The target is a beta-lactamase from Campylobacterota, possibly a single domain of it.

Target sequence: METTMENANKAFNEERYDVSFAMFNALAKEGYTDAIYLVGRHYKEGYGVEADHEKAISIWKRASKRGSLDAQYALLEITQTTTQCCKG

Starting nanobody, numbered sequentially along the chain: QVQLQESGGGLVQAGGSLRLSCAASGTDLSIAYVGWYRQAPGKERELVASIIGDDLTDYADSVKGRFTISRDNAKNTVYLQMNSLKPEDTAVYYCAVLTLTNPTTRERKDYWGQGTQVTVSS

Computed backbone of the complex, before any changes:
Amino acid sequence: METTMENANKAFNEERYDVSFAMFNALAKEGYTDAIYLVGRHYKEGYGVEADHEKAISIWKRASKRGSLDAQYALLEITQTTTQCCKG
Amino acid sequence: QVQLQESGGGLVQAGGSLRLSCAASGTDLSIAYVGWYRQAPGKERELVASIIGDDLTDYADSVKGRFTISRDNAKNTVYLQMNSLKPEDTAVYYCAVLTLTNPTTRERKDYWGQGTQVTVSS
């Protein structure tokens, strides 16, 4: 299967997360901003990889600097969730 | 409603410093994504620095080590300290505030300041 955004999204939608994680990582290295954002989602949710919120944030900072609005809001959303975790 | 007041721009010699301020009313900056963007003539707007919460800051590569973003929660104000300024930093600087306004729907709303001119002379 050719590594393209279309095929990576198909694997993701079919919940084949090992495949989607590998494909989005390859696309992210080629500079696809949407792929960078989606690698961050895999780390945030644990799709095909052990969940790692700090890694997700690091990756989303990269996508955000490339103009990804989705990454900017993802950074806001994960920060708000973490801030509210300590209420009884 | 939401109002953003930018200040601190002006004319400065290369190597100098400026501090930009973005004071907000109608929204709480401690729970928002606050970014400073800049746009030079003939160029696209670019993210310069951002801050979320206490510790989540980020910077464009071109300004790392020279610019510092910070927030004063008591004044509901975000600052951009700009040191070692270069002519390439000349631009209109914009404060932008991104919010999630509904805890159920997570509706996105963004607010932009009018911009403040920074001019760095040789």

All structures and binding effects described here are model predictions, not experimental findings.

## Design 1: D58T and R108S

Binding affinity following D58T and R108S is predicted to be far lower. In the starting design, the first template, binder Asp58 in CDR2 packs against target Lys61 and Lys65 and forms a salt bridge with the latter. Binder Arg108 in CDR3 pairs with target Asp70 and rests on Tyr73. Short neutral side chains can make neither salt bridge, which may explain why the variant has no reliable pose.

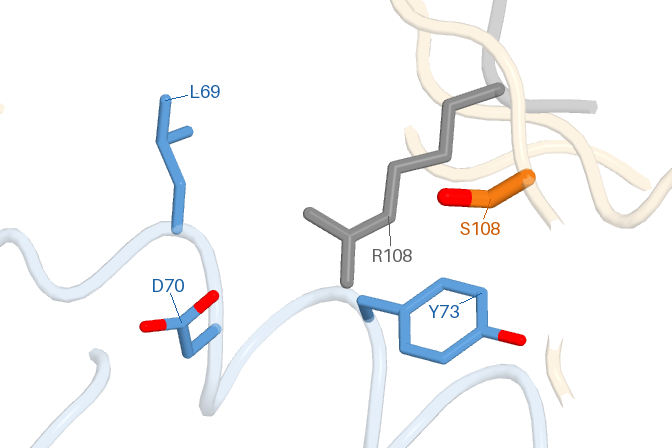
R108S beside target Leu69, Asp70 and Tyr73, with the old side chain gray, the new one orange and target residues blue. Only one of the repeated predictions is pictured each time, with dashes for its possible hydrogen bonds; the discussion ignores those that don't recur across predictions.

## Design 2: Y59F and L100A

The effect of Y59F and L100A on predicted binding is strongly detrimental, and the pose becomes uncertain. Binder Tyr59 in CDR2 only grazes target Lys65, whereas Leu100 in CDR3 lies across target Tyr73, Leu76 and Glu77. Alanine is too small to cover that surface, making it the likelier cause.

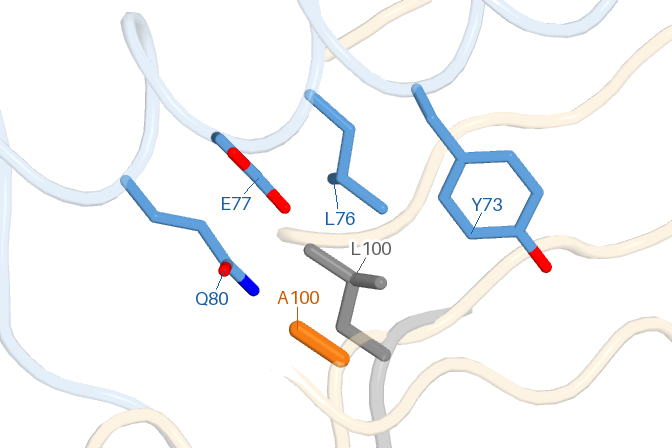
L100A with target Tyr73, Leu76, Glu77 and Gln80.

## Design 3: I31M and Y33F

I31M and Y33F, both in CDR1, appear beneficial to modelled binding. Binder Met31 keeps the backbone hydrogen bond to target Gln80 and adds packing against it. Phe33 gives up the hydrogen bond to target Ser64 but keeps its ring on Gln72 and Leu76, so the hydroxyl seems dispensable. Either edit could supply the gain, and both enter the template.

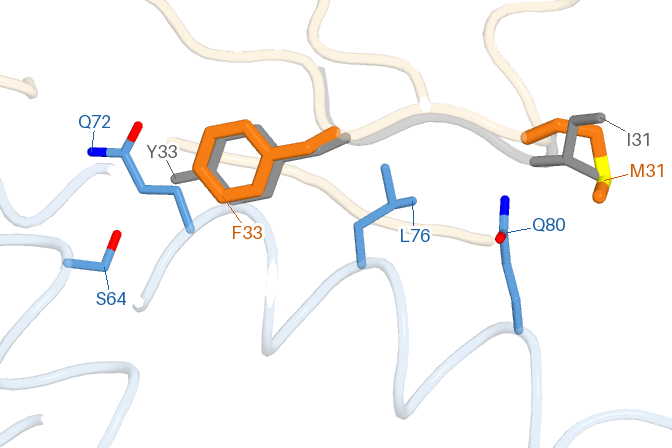
I31M and Y33F with target Ser64, Gln72, Leu76 and Gln80.

## Design 4: A32P and F33E

Predicted affinity following A32P and F33E turns out much lower, with no dependable pose. Glutamate replaces the binder ring that covers target Gln72 and Leu76, putting a charge beside a hydrophobic side chain. Binder Ala32 hardly reaches target Leu76, but proline could distort CDR1, so either edit may be responsible.

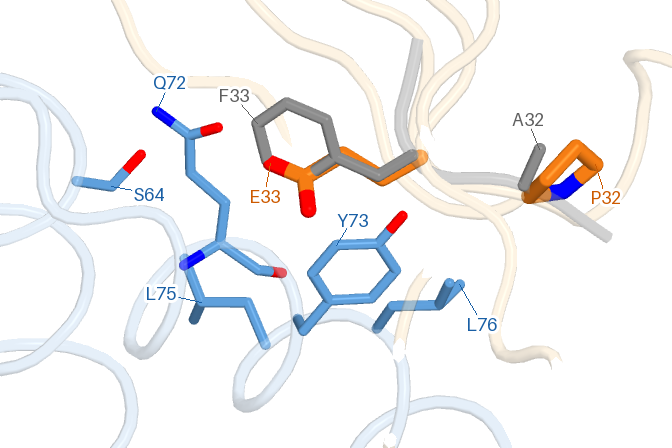
A32P and F33E overlaid on the template's pose, near target Ser64, Gln72 and Leu76.

## Design 5: Y59F and K109L

The computed effect of Y59F and K109L on binding is neutral, and the template stays. Binder Phe59 brushes target Lys65 as tyrosine does. In CDR3, position 109 hydrogen-bonds to target Tyr73 through its backbone, which leucine preserves. Tolerance of Y59F here points further toward L100A as the problem in design 2.

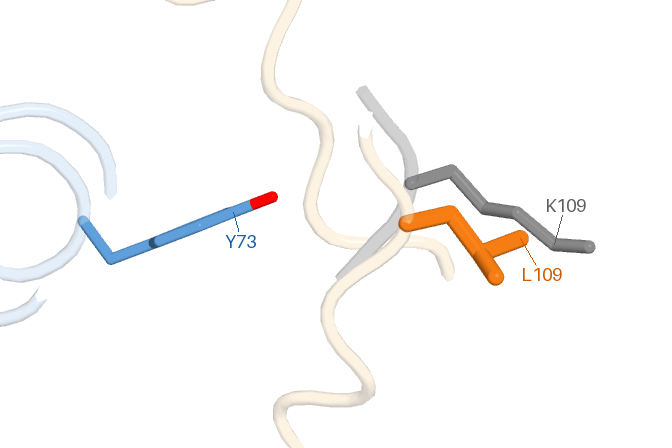
K109L beside target Tyr73.

## Design 6: F33Q and I52V

F33Q and I52V appear highly detrimental to predicted binding, and the model cannot place the binder with confidence. Glutamine removes the aromatic face over target Gln72 and Leu76. Valine shortens binder Ile52 in CDR2, which packs against target Leu75, Leu76 and Thr79. Both reduce hydrophobic cover around target Leu76, and this design alone cannot separate them.

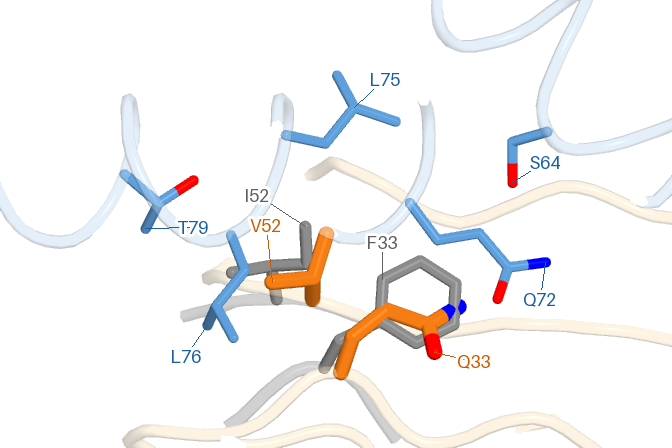
F33Q and I52V with target Gln72, Leu75, Leu76 and Thr79.

## Design 7: L98A and T99V

Binding affinity following L98A and T99V is expected to be much lower, and no convincing pose emerges. Binder Leu98 in CDR3 sits against target Gln72 and Tyr73, while Thr99 only skims Tyr73 and Leu76. Valine is about the size of threonine, so a gap left by alanine is the more plausible explanation.

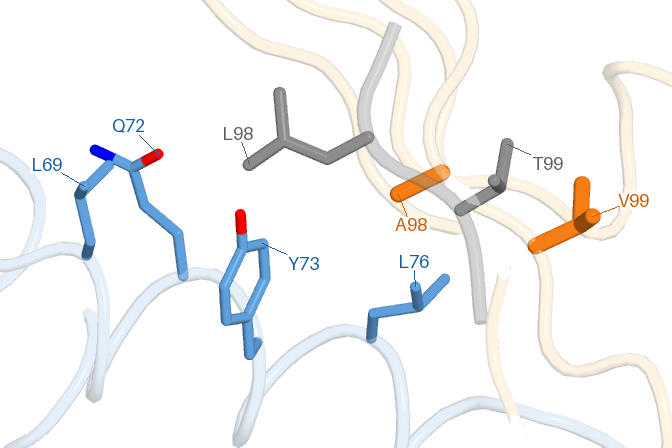
L98A and T99V with target Leu69, Gln72, Tyr73 and Leu76.

## Design 8: Y59E and R108I

The effect of Y59E and R108I on modelled binding is very unfavorable, leaving the pose unresolved. Isoleucine might still pack on target Tyr73, but it cannot replace the salt bridge from binder Arg108 to target Asp70. Binder Tyr59 has little contact to lose. Together with design 1, this suggests that Arg108 matters, although both tests include a second edit.

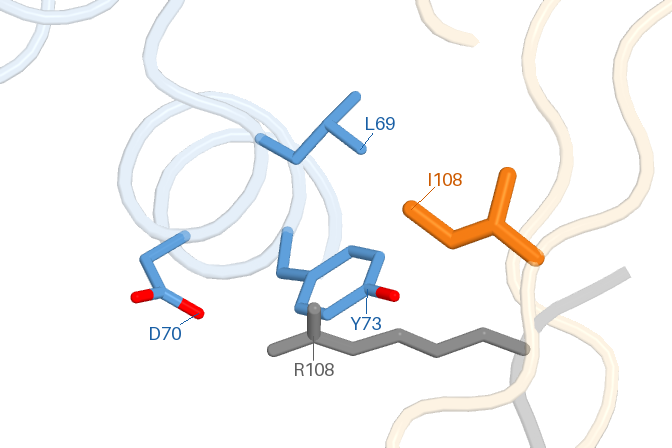
R108I beside target Leu69, Asp70 and Tyr73.

## Design 9: I52T and L98G

I52T and L98G appear severely detrimental to computed binding, with no trustworthy pose. Threonine brings a smaller, more polar side chain to target Leu75, Leu76 and Thr79. Glycine removes the binder side chain that meets target Gln72 and Tyr73 and may also loosen CDR3, echoing design 7.

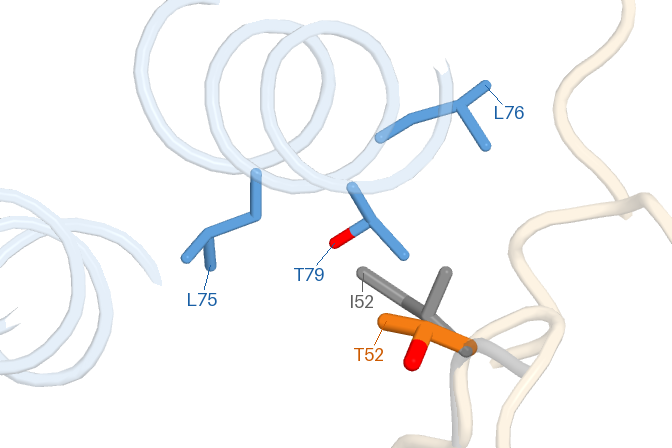
I52T overlaid on the template's pose, near target Leu75, Leu76 and Thr79.

## Design 10: I52V

Predicted affinity following I52V alone turns out higher, and this becomes the template. Binder Val52 keeps target Leu76, but packing on Leu75 and Thr79 drops away, as does the contact between binder Phe33 and target Leu76. These losses do not explain the gain. The result does implicate F33Q in design 6, since valine is acceptable on its own.

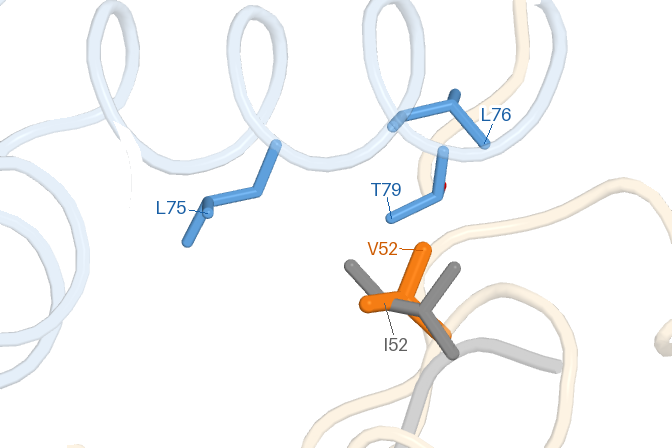
I52V with target Leu75, Leu76 and Thr79.

## Design 11: V52T

The predicted effect of V52T on binding is neutral, so valine stays. Binder Thr52 packs on target Leu75 in place of Leu76, and binder Leu56 picks up target Thr79. The site seems to accept a small branched side chain even with a hydroxyl, which makes L98G the likelier cause of the loss in design 9.

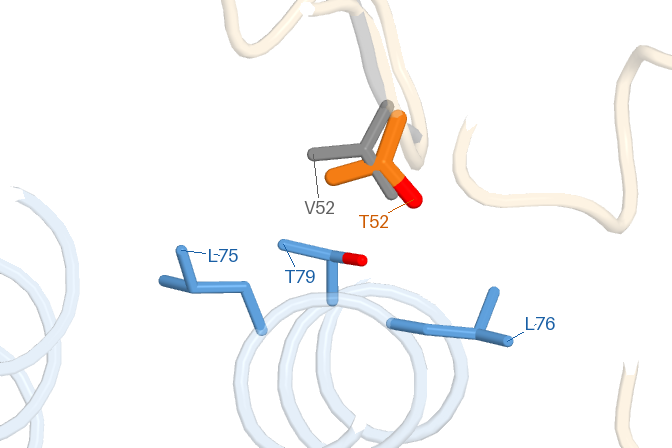
V52T with target Leu75, Leu76 and Thr79.

## Design 12: D54R and D110Q

D54R and D110Q appear beneficial to predicted binding, and both join the template. In CDR2, binder Asp54 only grazes target Thr83, and arginine finds no steady partner. In CDR3, Asp110 hardly meets target Tyr73, whereas Gln110 packs on target Leu69, a contact that binder Leu98 loses. Binder Leu56 also gains target Ile57. The new packing may help, as may removing two negative charges near target Asp70 and Glu77 or their surroundings, but neither edit is isolated.

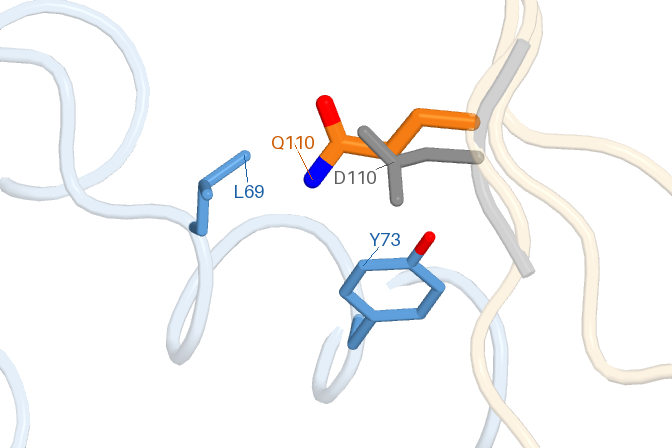
D110Q beside target Leu69 and Tyr73.

## Design 13: Y59P and L100W

Binding affinity following Y59P and L100W is predicted to be essentially unchanged, and neither is kept. Binder position 59 hydrogen-bonds to target Lys65 through its backbone in this template, and proline retains that bond. Trp100 still covers target Tyr73 and Leu76, trading packing on Glu77 for a hydrogen bond to Gln80. Binder Thr99 gains a backbone bond to target Tyr73, and binder Lys64 no longer sits close to the like-charged target Lys65. Position 100 seems to have room for more bulk, without a clear net benefit.

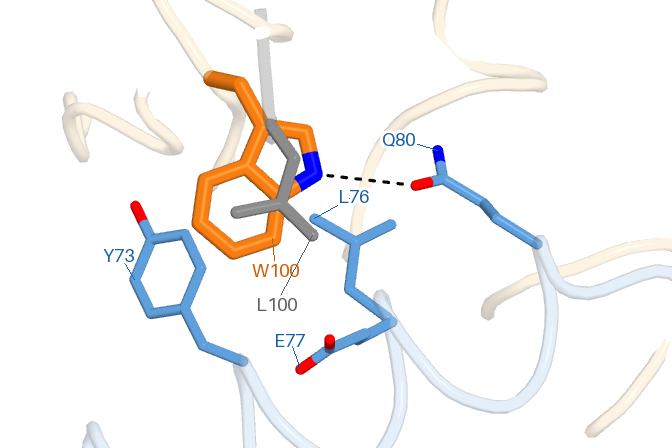
L100W with target Tyr73, Leu76, Glu77 and Gln80.

## Design 14: A32I and L98F

The effect of A32I and L98F on computed binding is strongly detrimental, and the pose is no longer well defined. Both add bulk, at binder Ala32 near target Leu76 and at Leu98 against target Gln72 and Tyr73. Crowding at either site is plausible. Smaller and larger replacements for Leu98 have now both accompanied large losses, always with a second edit.

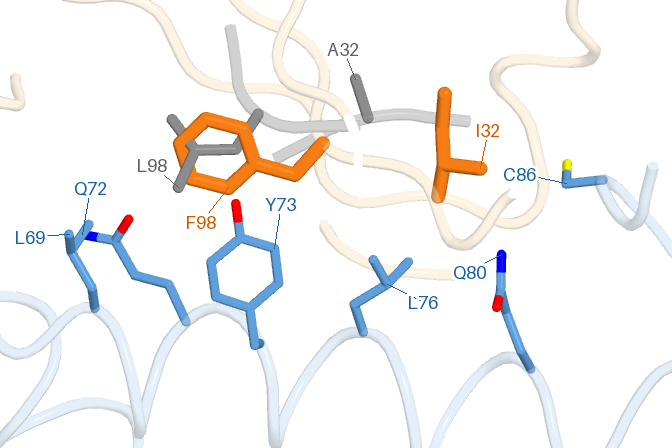
A32I and L98F with target Leu69, Gln72, Tyr73 and Leu76.

## Design 15: F33W

F33W appears inconsequential for predicted binding and is not kept. Tryptophan packs on target Gln72 as phenylalanine does, while binder Gln110 loses target Leu69. Tyrosine, phenylalanine and tryptophan all support a pose, unlike the designs with glutamate or glutamine, which suggests that this position needs a ring.

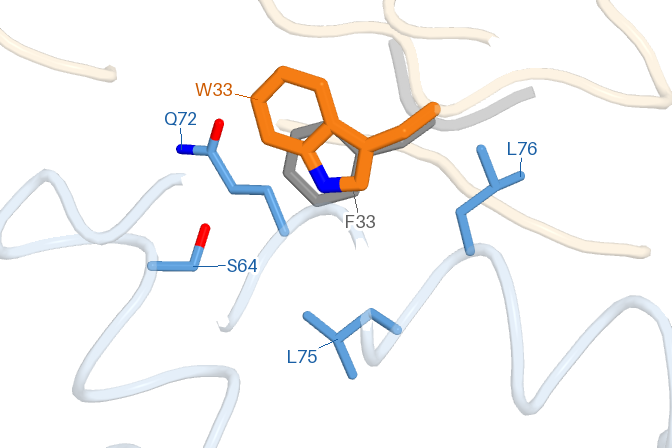
F33W with target Ser64, Gln72, Leu75 and Leu76.

## Design 16: A32G

Modelled affinity following A32G turns out about the same, so alanine stays. Either residue makes only glancing contact with target Leu76, and binder Leu56 gains target Thr79 with no evident benefit. The methyl group of binder Ala32 seems to contribute little.

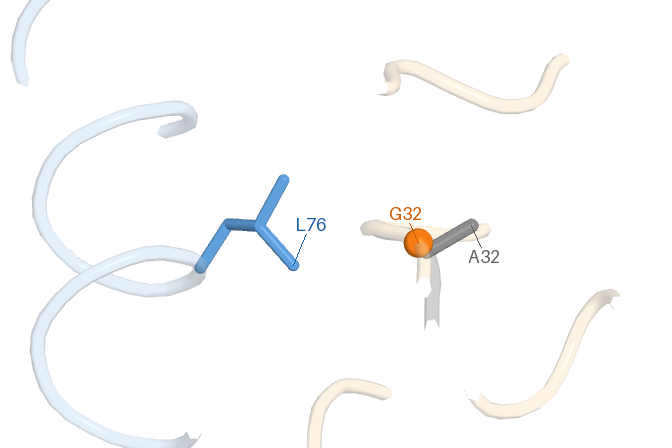
A32G beside target Leu76.

## Design 17: L56F

The predicted effect of L56F on binding is sharply detrimental. Binder Leu56 in CDR2 packs against target Ile57 and Lys61. Phenylalanine keeps Ile57 but exchanges Lys61 for Thr79. Contact with target Thr79 is harmless in designs 11 and 16, so the lost Lys61 packing or a poor fit of the rigid ring is the more likely cause.

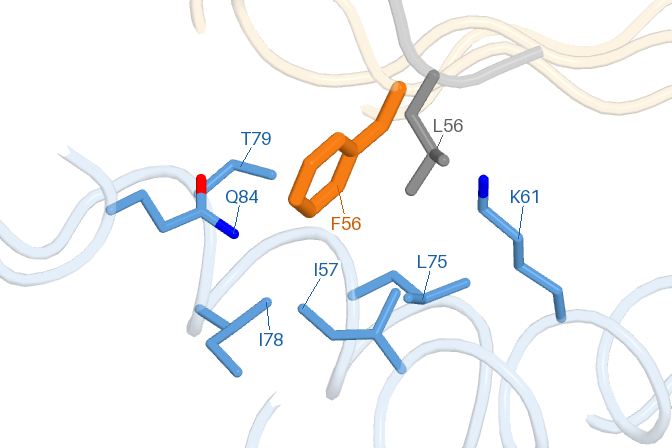
L56F with target Ile57, Lys61, Leu75 and Thr79.

## Design 18: G53R

G53R appears highly detrimental to modelled binding. Binder Gly53 in CDR2 lies just at the edge of target Thr79. Arginine packs on Thr79 and Gln80, but binder Met31 loses its packing on target Gln80, and Val52 loses the contact it has with target Leu75 in the current template. The long side chain probably displaces its neighbors or strains a turn that suits glycine.

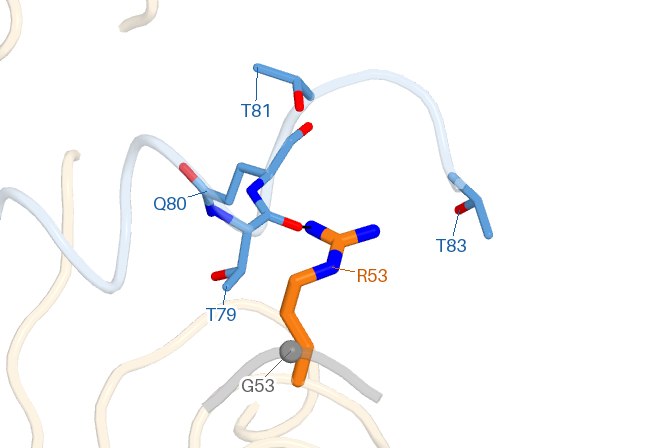
G53R with target Thr79, Gln80, Thr81 and Thr83.

## What the predictions favor

Design 12 is the best overall. It carries I31M, Y33F, I52V, D54R and D110Q, has a confidently modelled interface, and is predicted to bind far better than the start.

Final sequence: QVQLQESGGGLVQAGGSLRLSCAASGTDLSMAFVGWYRQAPGKERELVASIVGRDLTDYADSVKGRFTISRDNAKNTVYLQMNSLKPEDTAVYYCAVLTLTNPTTRERKQYWGQGTQVTVSS

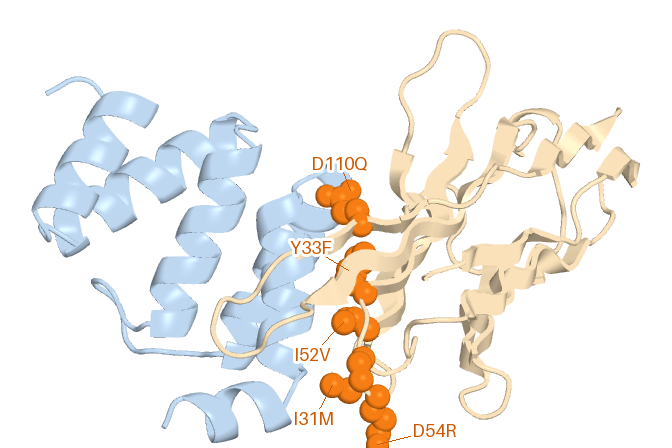
The final complex, with the target pale blue, the binder pale orange and side chains that differ from the start as orange spheres.

The predictions favor close-fitting, mostly hydrophobic cover of the target's helical surface at Gln72, Tyr73, Leu75 and Leu76. On the binder, that means an aromatic residue at 33, a small branched one at 52, leucine at 98, and leucine or another large hydrophobic residue at 100. Framework Tyr37, never edited, adds a hydrogen bond to target Gln72. At the edges, the best design places Leu56 on target Ile57 and Lys61, Met31 on target Gln80, and Gln110 on target Leu69.

Complementary charges surround this patch. Binder Asp58 pairs with target Lys65, Arg108 with target Asp70, and Arg106 with target Glu77. All seem worth keeping, though none is tested alone and Arg106 is never changed. Binder positions 59 and 109 bond through the backbone and allow more side-chain freedom.

The clearest edits to avoid are L56F and G53R, each predicted to be very costly on its own. Paired edits also argue against glutamate or glutamine at binder position 33, replacing Leu98 or Arg108, shrinking Leu100, and going beyond alanine or glycine at 32.